# A minibinder against a HicB family antitoxin

The target is a bacterial type II toxin-antitoxin system HicB family antitoxin: MERYIGILRKTRSSDFGVEFPDLPGCFSAGSTLEEARAMASEALRLHLDGLAEDGENQPAPSDLDDVEKGLRGKRGEDFYALVEVEAEPEEQKVVRVNITLEEKLLKEIDSAASQEGMTRSGFLAEAARRSMSKARSTRPKSRARARRS

The starting binder is a helical protein of 78 residues: MSEEEKELKELIEKVKKKAKELGIDSKEYQELKDELKKNGKKLGVIMNELKELAKGGDKKHFRRILRNFRNVLKRLSQ

Folding the sequences together gives this model.
């Protein structure tokens, strides 16, 4: 959802680095390209969370062309690449629960989950989300409350 | 001493002066200084981010960047 253009750099003697022109002070590094990119997504989330905690608005992302124009004339022996980076999702708390289910149903759940490449808990969570979404979309709201006085 | 090491040391001193100006506890950035001296020479973008830290802004901005540095340097040292 939250996507920003990152500038990927590396010199012959340095690790890979990613920095964000729209977010001064937000950066990542890694010894490989893959590591630097993965850590850039995490760094972006960390920085955006910090802005929110501080009560500051997150800047609008620049588009690729604007960032590229800002780099003109700065190319040396360093490698430059522009990458679009999506911030890691906000962390959600996971809670352990105990439930009781009929044995045959549980076996059916585990079989269906396996077919989808999911865990038991993943399958149950998805099924619950679908059920709650269907309930909202198929339940018309009562019009009686619109006449409150 | 290499030019990179000289520039890094100068930037670390500028960051220290800015932190003092903002009233940032010396403990908050001492660990950063130590990690930068250990790992900083190999980071291709670290100079730009150190310059941003030395430039300052308000205290909240400074602390956000400090947190980013700690996160990056911690992972590189693992």

The target site centres on strand residue Phe27, with Pro24 and Gly25 in the preceding loop. Arg9, Asp15 and Glu19 form one flank, and a helix bearing Leu46, His47 and several acidic residues forms the other.

Every statement about binding here, like every structure, comes from computation rather than experiment. Each design mutates the reference, the best binder so far.

## Around the target's strands

Glu4→Ser/Val72→Ser changes a glutamate with no steady target contact and a valine lying against target Phe27 and Ser28. Predicted binding is greatly reduced. The binder cannot be placed reliably, probably because serine covers the aromatic ring poorly, though neither mutation is tested alone.

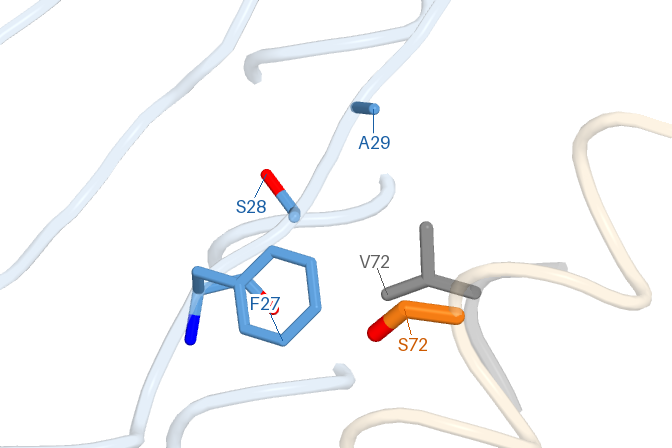
Val72→Ser laid onto the earlier pose, with the old side chain gray, the new one orange, and target Phe27, Ser28 and Ala29 blue. Dashes in these pictures mark polar contacts in a single prediction; the text counts only contacts that most of the models share.

Gly44→Ser/Ile46→His alters a loop glycine grazing target Arg9, Ser14 and Asp15, and an isoleucine without a steady partner. This design ranks lower. His46 reaches target Phe27, but binder Lys42 loses its backbone hydrogen bond to target Asp15, and binder Arg75 its salt bridge to target Glu42. Those losses may outweigh the gain.

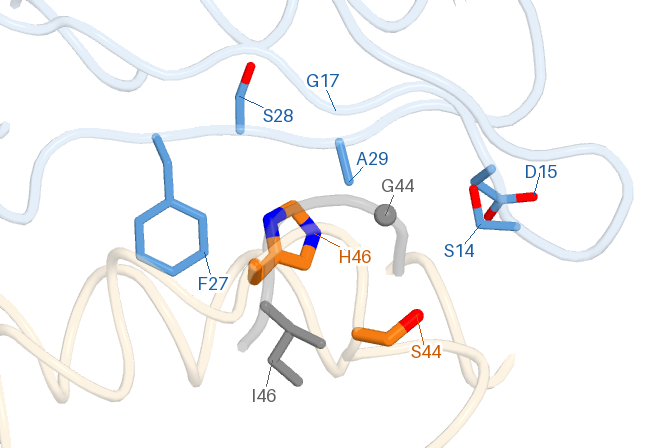
Gly44→Ser/Ile46→His near target Ser14, Asp15 and Phe27.

In Lys42→Arg/Glu49→Lys, the original lysine bonds to target Asp15 through the backbone. The glutamate hydrogen-bonds to the target's Gly25 backbone, touches its Phe27 and lies near its like-charged Glu19. The pair comes out far behind in the prediction. Salt bridges form to both target acids, but the Gly25 bond disappears, as do hydrogen bonds from binder Asn48 and Asn68. That network seems to matter more than charge matching.

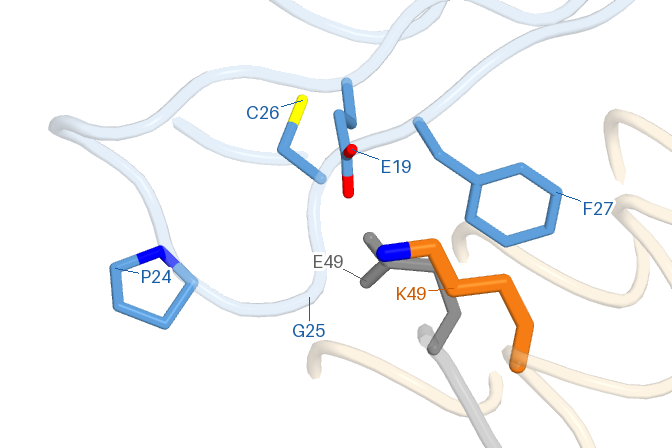
Glu49→Lys with target Glu19, Gly25 and Phe27.

Lys42→Gln/Glu52→Ile replaces the partners of target Asp15 and Pro24. Predicted binding is essentially unchanged, and the reference stays. Gln42 keeps the backbone bond and Ile52 still meets the proline, suggesting that neither contact requires a charge.

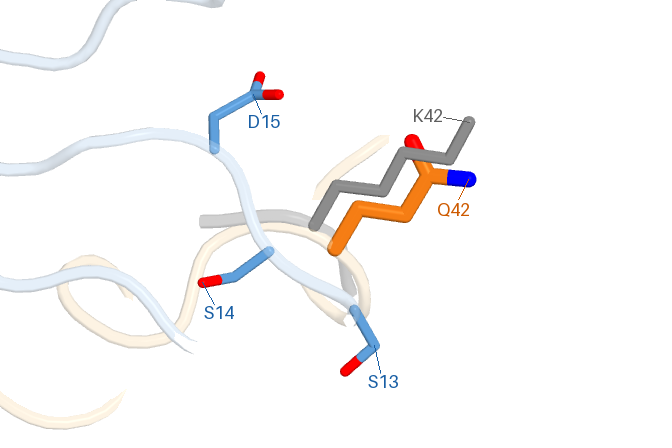
Lys42→Gln beside target Ser13, Ser14 and Asp15.

Lys42→His/Glu52→Asn varies the same partners of target Asp15 and Pro24. It underperforms in silico. His42 touches target Asp15 and Gly30 without the backbone bond, and the shorter Asn52 lets go of the proline. Either loss could contribute.

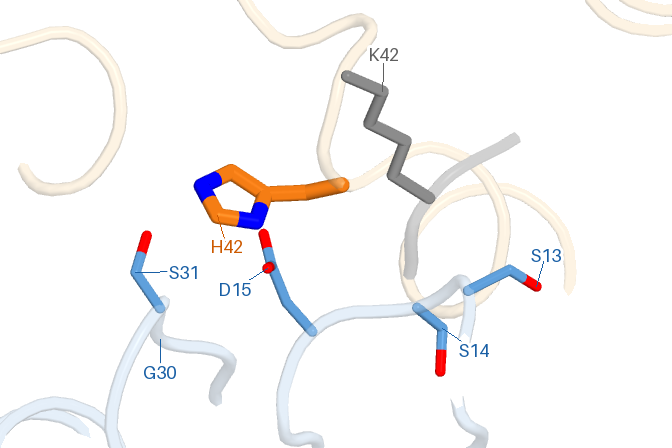
Lys42→His near target Asp15 and Gly30.

## The acidic helix and the central patch

Arg67→Ile/Arg75→Met removes two salt bridges, to target Glu53 and Glu42, from positions that also touch target Leu46 and Met39. The design ranks far lower. Ile67 only skims the leucine, while Met75 rests on target Glu35 and Met39. Nonpolar contact is apparently a poor substitute for charge pairing along this helix.

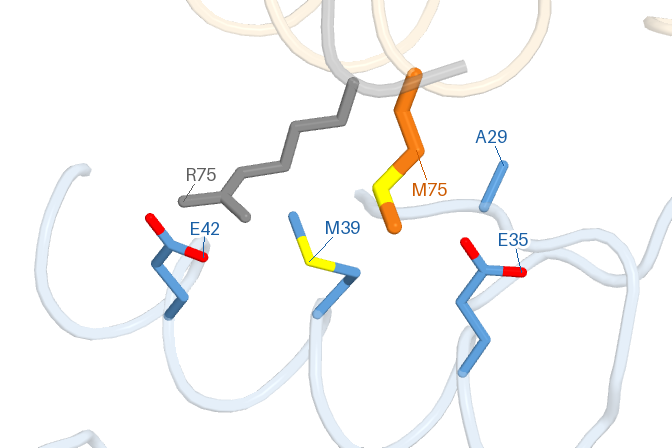
Arg75→Met with target Glu35, Met39 and Glu42.

Leu43→Glu/Glu49→Arg changes a leucine loosely touching target Ser14, Asp15 and Ala29, and the glutamate bonded to target Gly25. Predicted binding falls sharply, and no dependable arrangement emerges. A new acid near target Asp15 or loss of the Gly25 bond could be responsible.

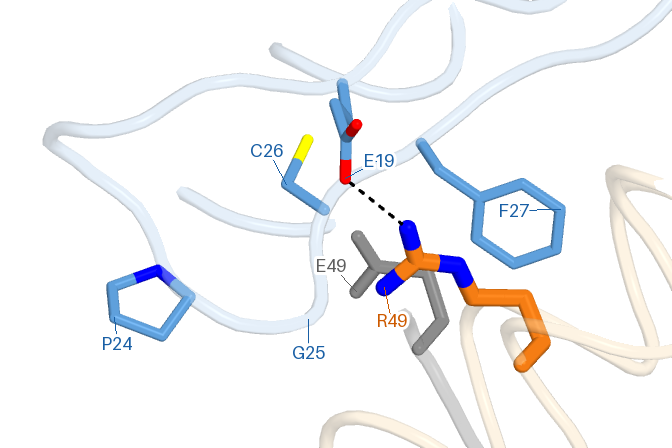
Glu49→Arg with target Glu19, Gly25 and Phe27.

Lys42→Thr/Val45→Lys alters the backbone partner of target Asp15 and a valine nestled among target Arg9, Glu19 and Phe27. It underperforms badly in silico. Its placement is uncertain, but a long, positive side chain may fit poorly beside the target's arginine.

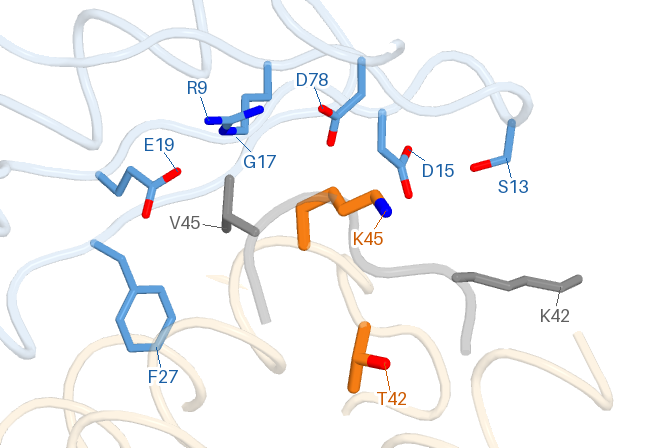
Lys42→Thr/Val45→Lys near target Arg9, Asp15, Glu19 and Phe27.

Glu49→Met/Glu52→Arg replaces both acids facing the target's Pro24–Gly25 loop. This design ranks far below the reference, with no trustworthy binding geometry. One plausible cost is that methionine cannot reproduce the glutamate's hydrogen bond.

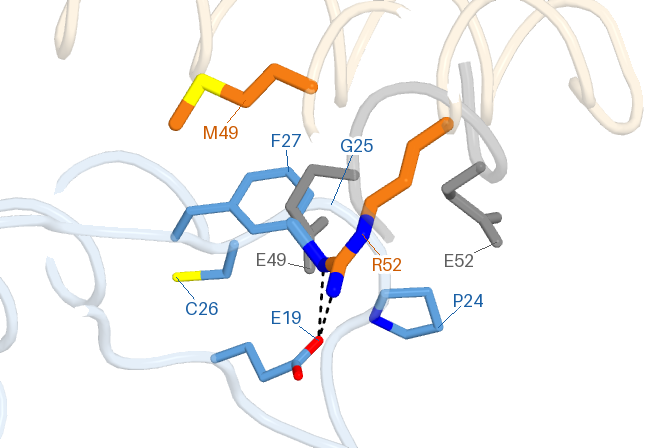
Glu49→Met/Glu52→Arg beside target Pro24, Gly25 and Phe27.

In Arg64→Ala/Arg67→Ile, the first arginine lies over target Gly50 and Leu51 and pairs with target Asp54 and Glu56, while the second pairs with target Glu53. Predicted binding is much reduced. The complex is poorly defined, plausibly because those acids lose their countercharges.

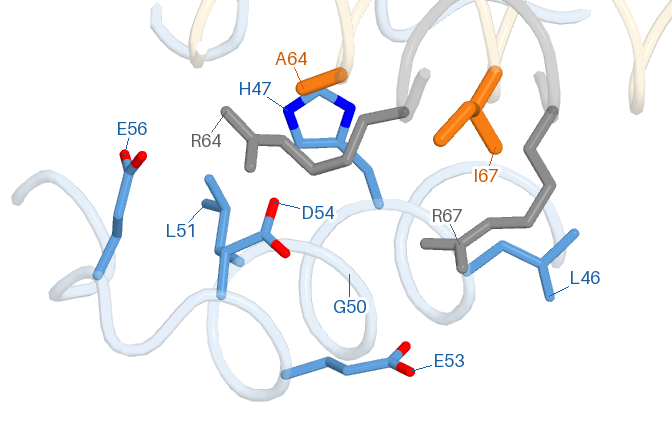
Arg64→Ala/Arg67→Ile facing target Glu53, Asp54 and Glu56.

Glu49→Lys/Glu52→Ala changes the residues meeting target Gly25, Phe27 and Pro24. The prediction puts it far behind, with no reliable contacts to inspect. Lysine, arginine and methionine at binder position 49 all accompany large losses, which points to a need for glutamate, although each comes with a second mutation.

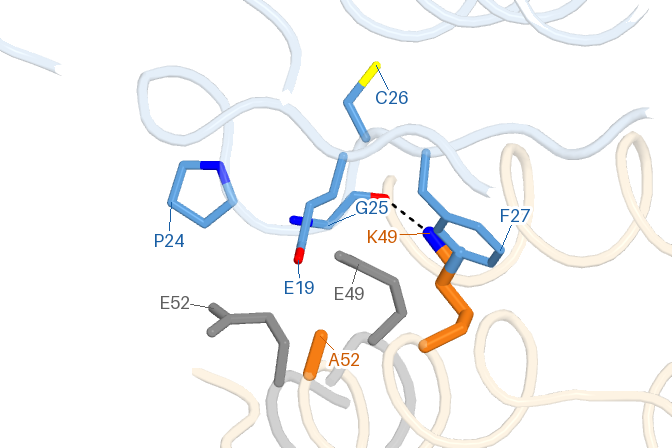
Glu49→Lys/Glu52→Ala near target Glu19, Pro24 and Gly25.

Arg64→Lys/Phe69→Met exchanges the arginine bridging target Asp54 and Glu56 and the ring resting on target Phe27. The design ranks much lower and has no convincing position on the target. Charge and hydrophobicity are preserved, so the shape of the guanidinium group, the ring or both may matter.

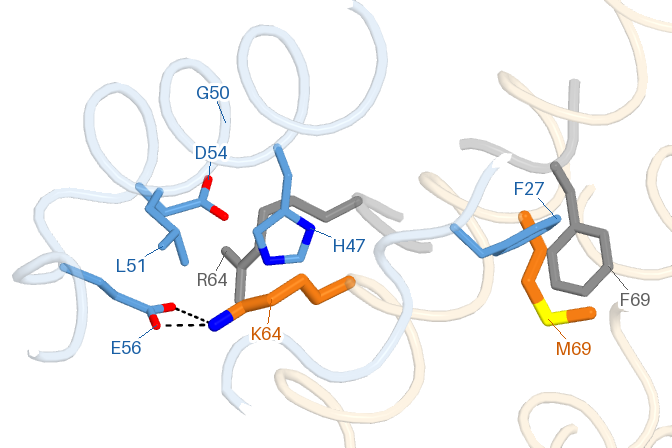
Arg64→Lys/Phe69→Met with target Phe27, Asp54 and Glu56.

## The loops and the rim

Lys42→Arg/His61→Gln changes the backbone partner of target Asp15 and a histidine just brushing target Pro24. Predicted binding is improved, and this design becomes the reference. Arg42 keeps the backbone bond and adds packing and a salt bridge to the aspartate, while Gln61 has no steady partner. The arginine is the likelier contributor, and its earlier poor showing may reflect the accompanying Glu49→Lys.

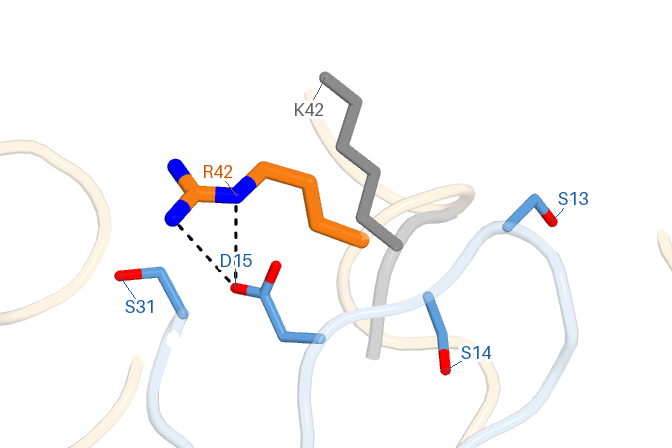
Lys42→Arg beside target Ser14, Asp15 and Ser31.

Glu52→Met/Lys60→Leu replaces residues touching target Pro24 and Asp54. It comes out far behind the new reference in the prediction. Both contacts persist, but binder Arg67 loses its salt bridge to target Glu53. Since isoleucine appears tolerated at position 52, removing a positive charge beside the acidic helix is the stronger suspect.

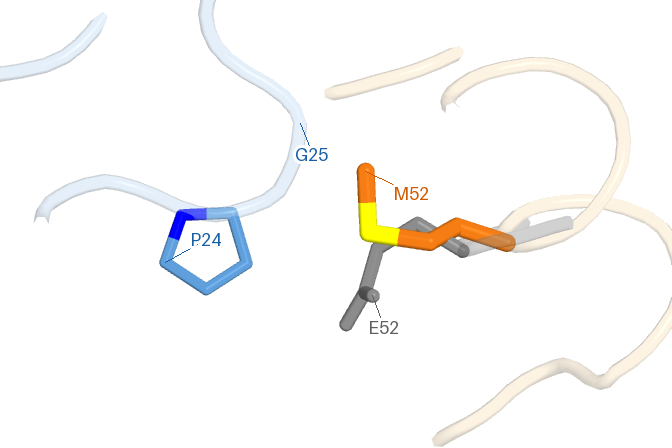
Glu52→Met beside target Pro24 and Gly25.

Lys41→Asn/Ile65→Gln alters a lysine at the fringe of target Ser13 and Ser14 and an isoleucine covering target Gly25. Predicted binding drops steeply. Gln65 still meets the glycine, Asn41 has no steady contact, and binder Arg42 loses its backbone bond. Burying a polar amide at position 65 may be costly, though the two effects cannot be separated.

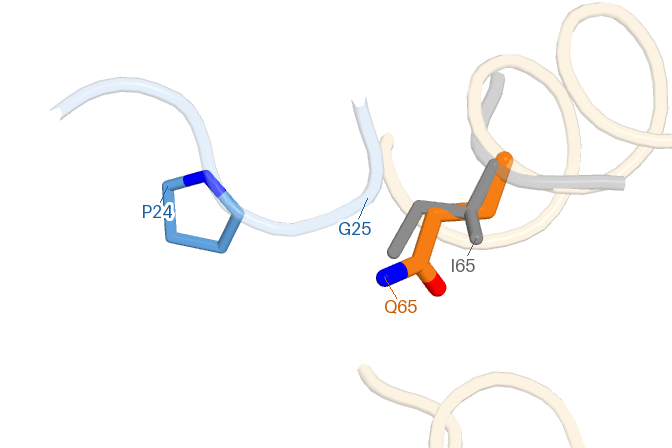
Ile65→Gln next to target Pro24 and Gly25.

Asn48→His/Arg64→Ile replaces an asparagine hydrogen-bonded to target Glu19 and an arginine that now contacts target His47, Gly50, Leu51 and Asp54. The design ranks far lower, and its docking is unresolved. Losing the hydrogen bond or the arginine's salt bridge could explain this.

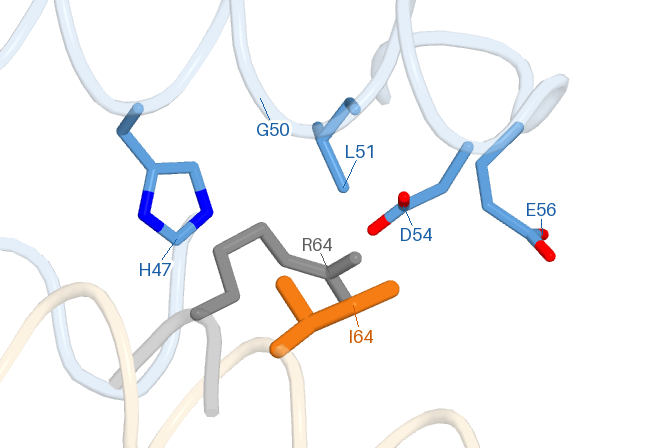
Arg64→Ile with target His47, Leu51 and Asp54.

Ile24→Val/Gly44→Ser changes an isoleucine without steady target contact and the glycine that now grazes target Ser14. It outperforms the reference in silico, and both mutations are kept. Ser44 hydrogen-bonds to the target backbone at Arg9 and Gly17 and lies against target Arg9 and Lys10, while Val24 gains no partner. The serine's bonds probably help. They are absent in the earlier pairing with Ile46→His, so any benefit seems to depend on context.

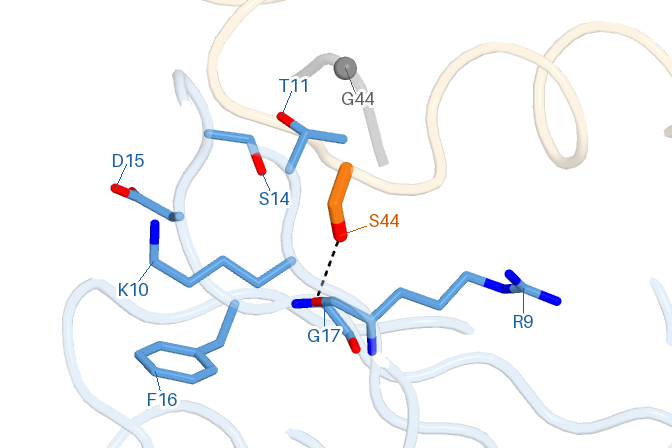
Gly44→Ser among target Arg9, Lys10 and Gly17.

## What the site asks of a binder

The best design overall carries Ile24→Val/Lys42→Arg/Gly44→Ser/His61→Gln, ranks higher than the start and has a confidently predicted interface: MSEEEKELKELIEKVKKKAKELGVDSKEYQELKDELKKNGKRLSVIMNELKELAKGGDKKQFRRILRNFRNVLKRLSQ

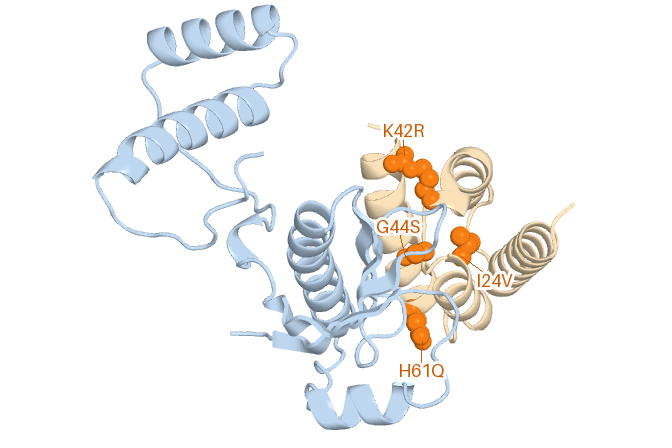
The final complex, with the target pale blue, the binder pale orange and the mutated side chains as orange spheres.

The predictions favor a nonpolar centre, with binder Val45, Phe69 and Val72 around target Phe27 and binder Ile65 over target Gly25. Hydrogen bonds border it: binder Glu49 and Asn68 reach the target's Gly25 backbone, and binder Asn48 reaches target Glu19.

Along the acidic helix they favor positive side chains, with binder Arg64, Arg67 and Arg75 paired to target Asp54, Glu53 and Glu42, and binder Lys60 nearby. On the other flank they favor arginine at binder position 42, facing target Asp15, and serine at 44 where it can reach the target backbone.

Because all mutations come in pairs, these individual preferences remain inferences. The predictions argue against making the central hydrophobic residues polar, stripping positive charge from the face that meets the acidic helix, or replacing binder Glu49 merely because a target acid lies close by.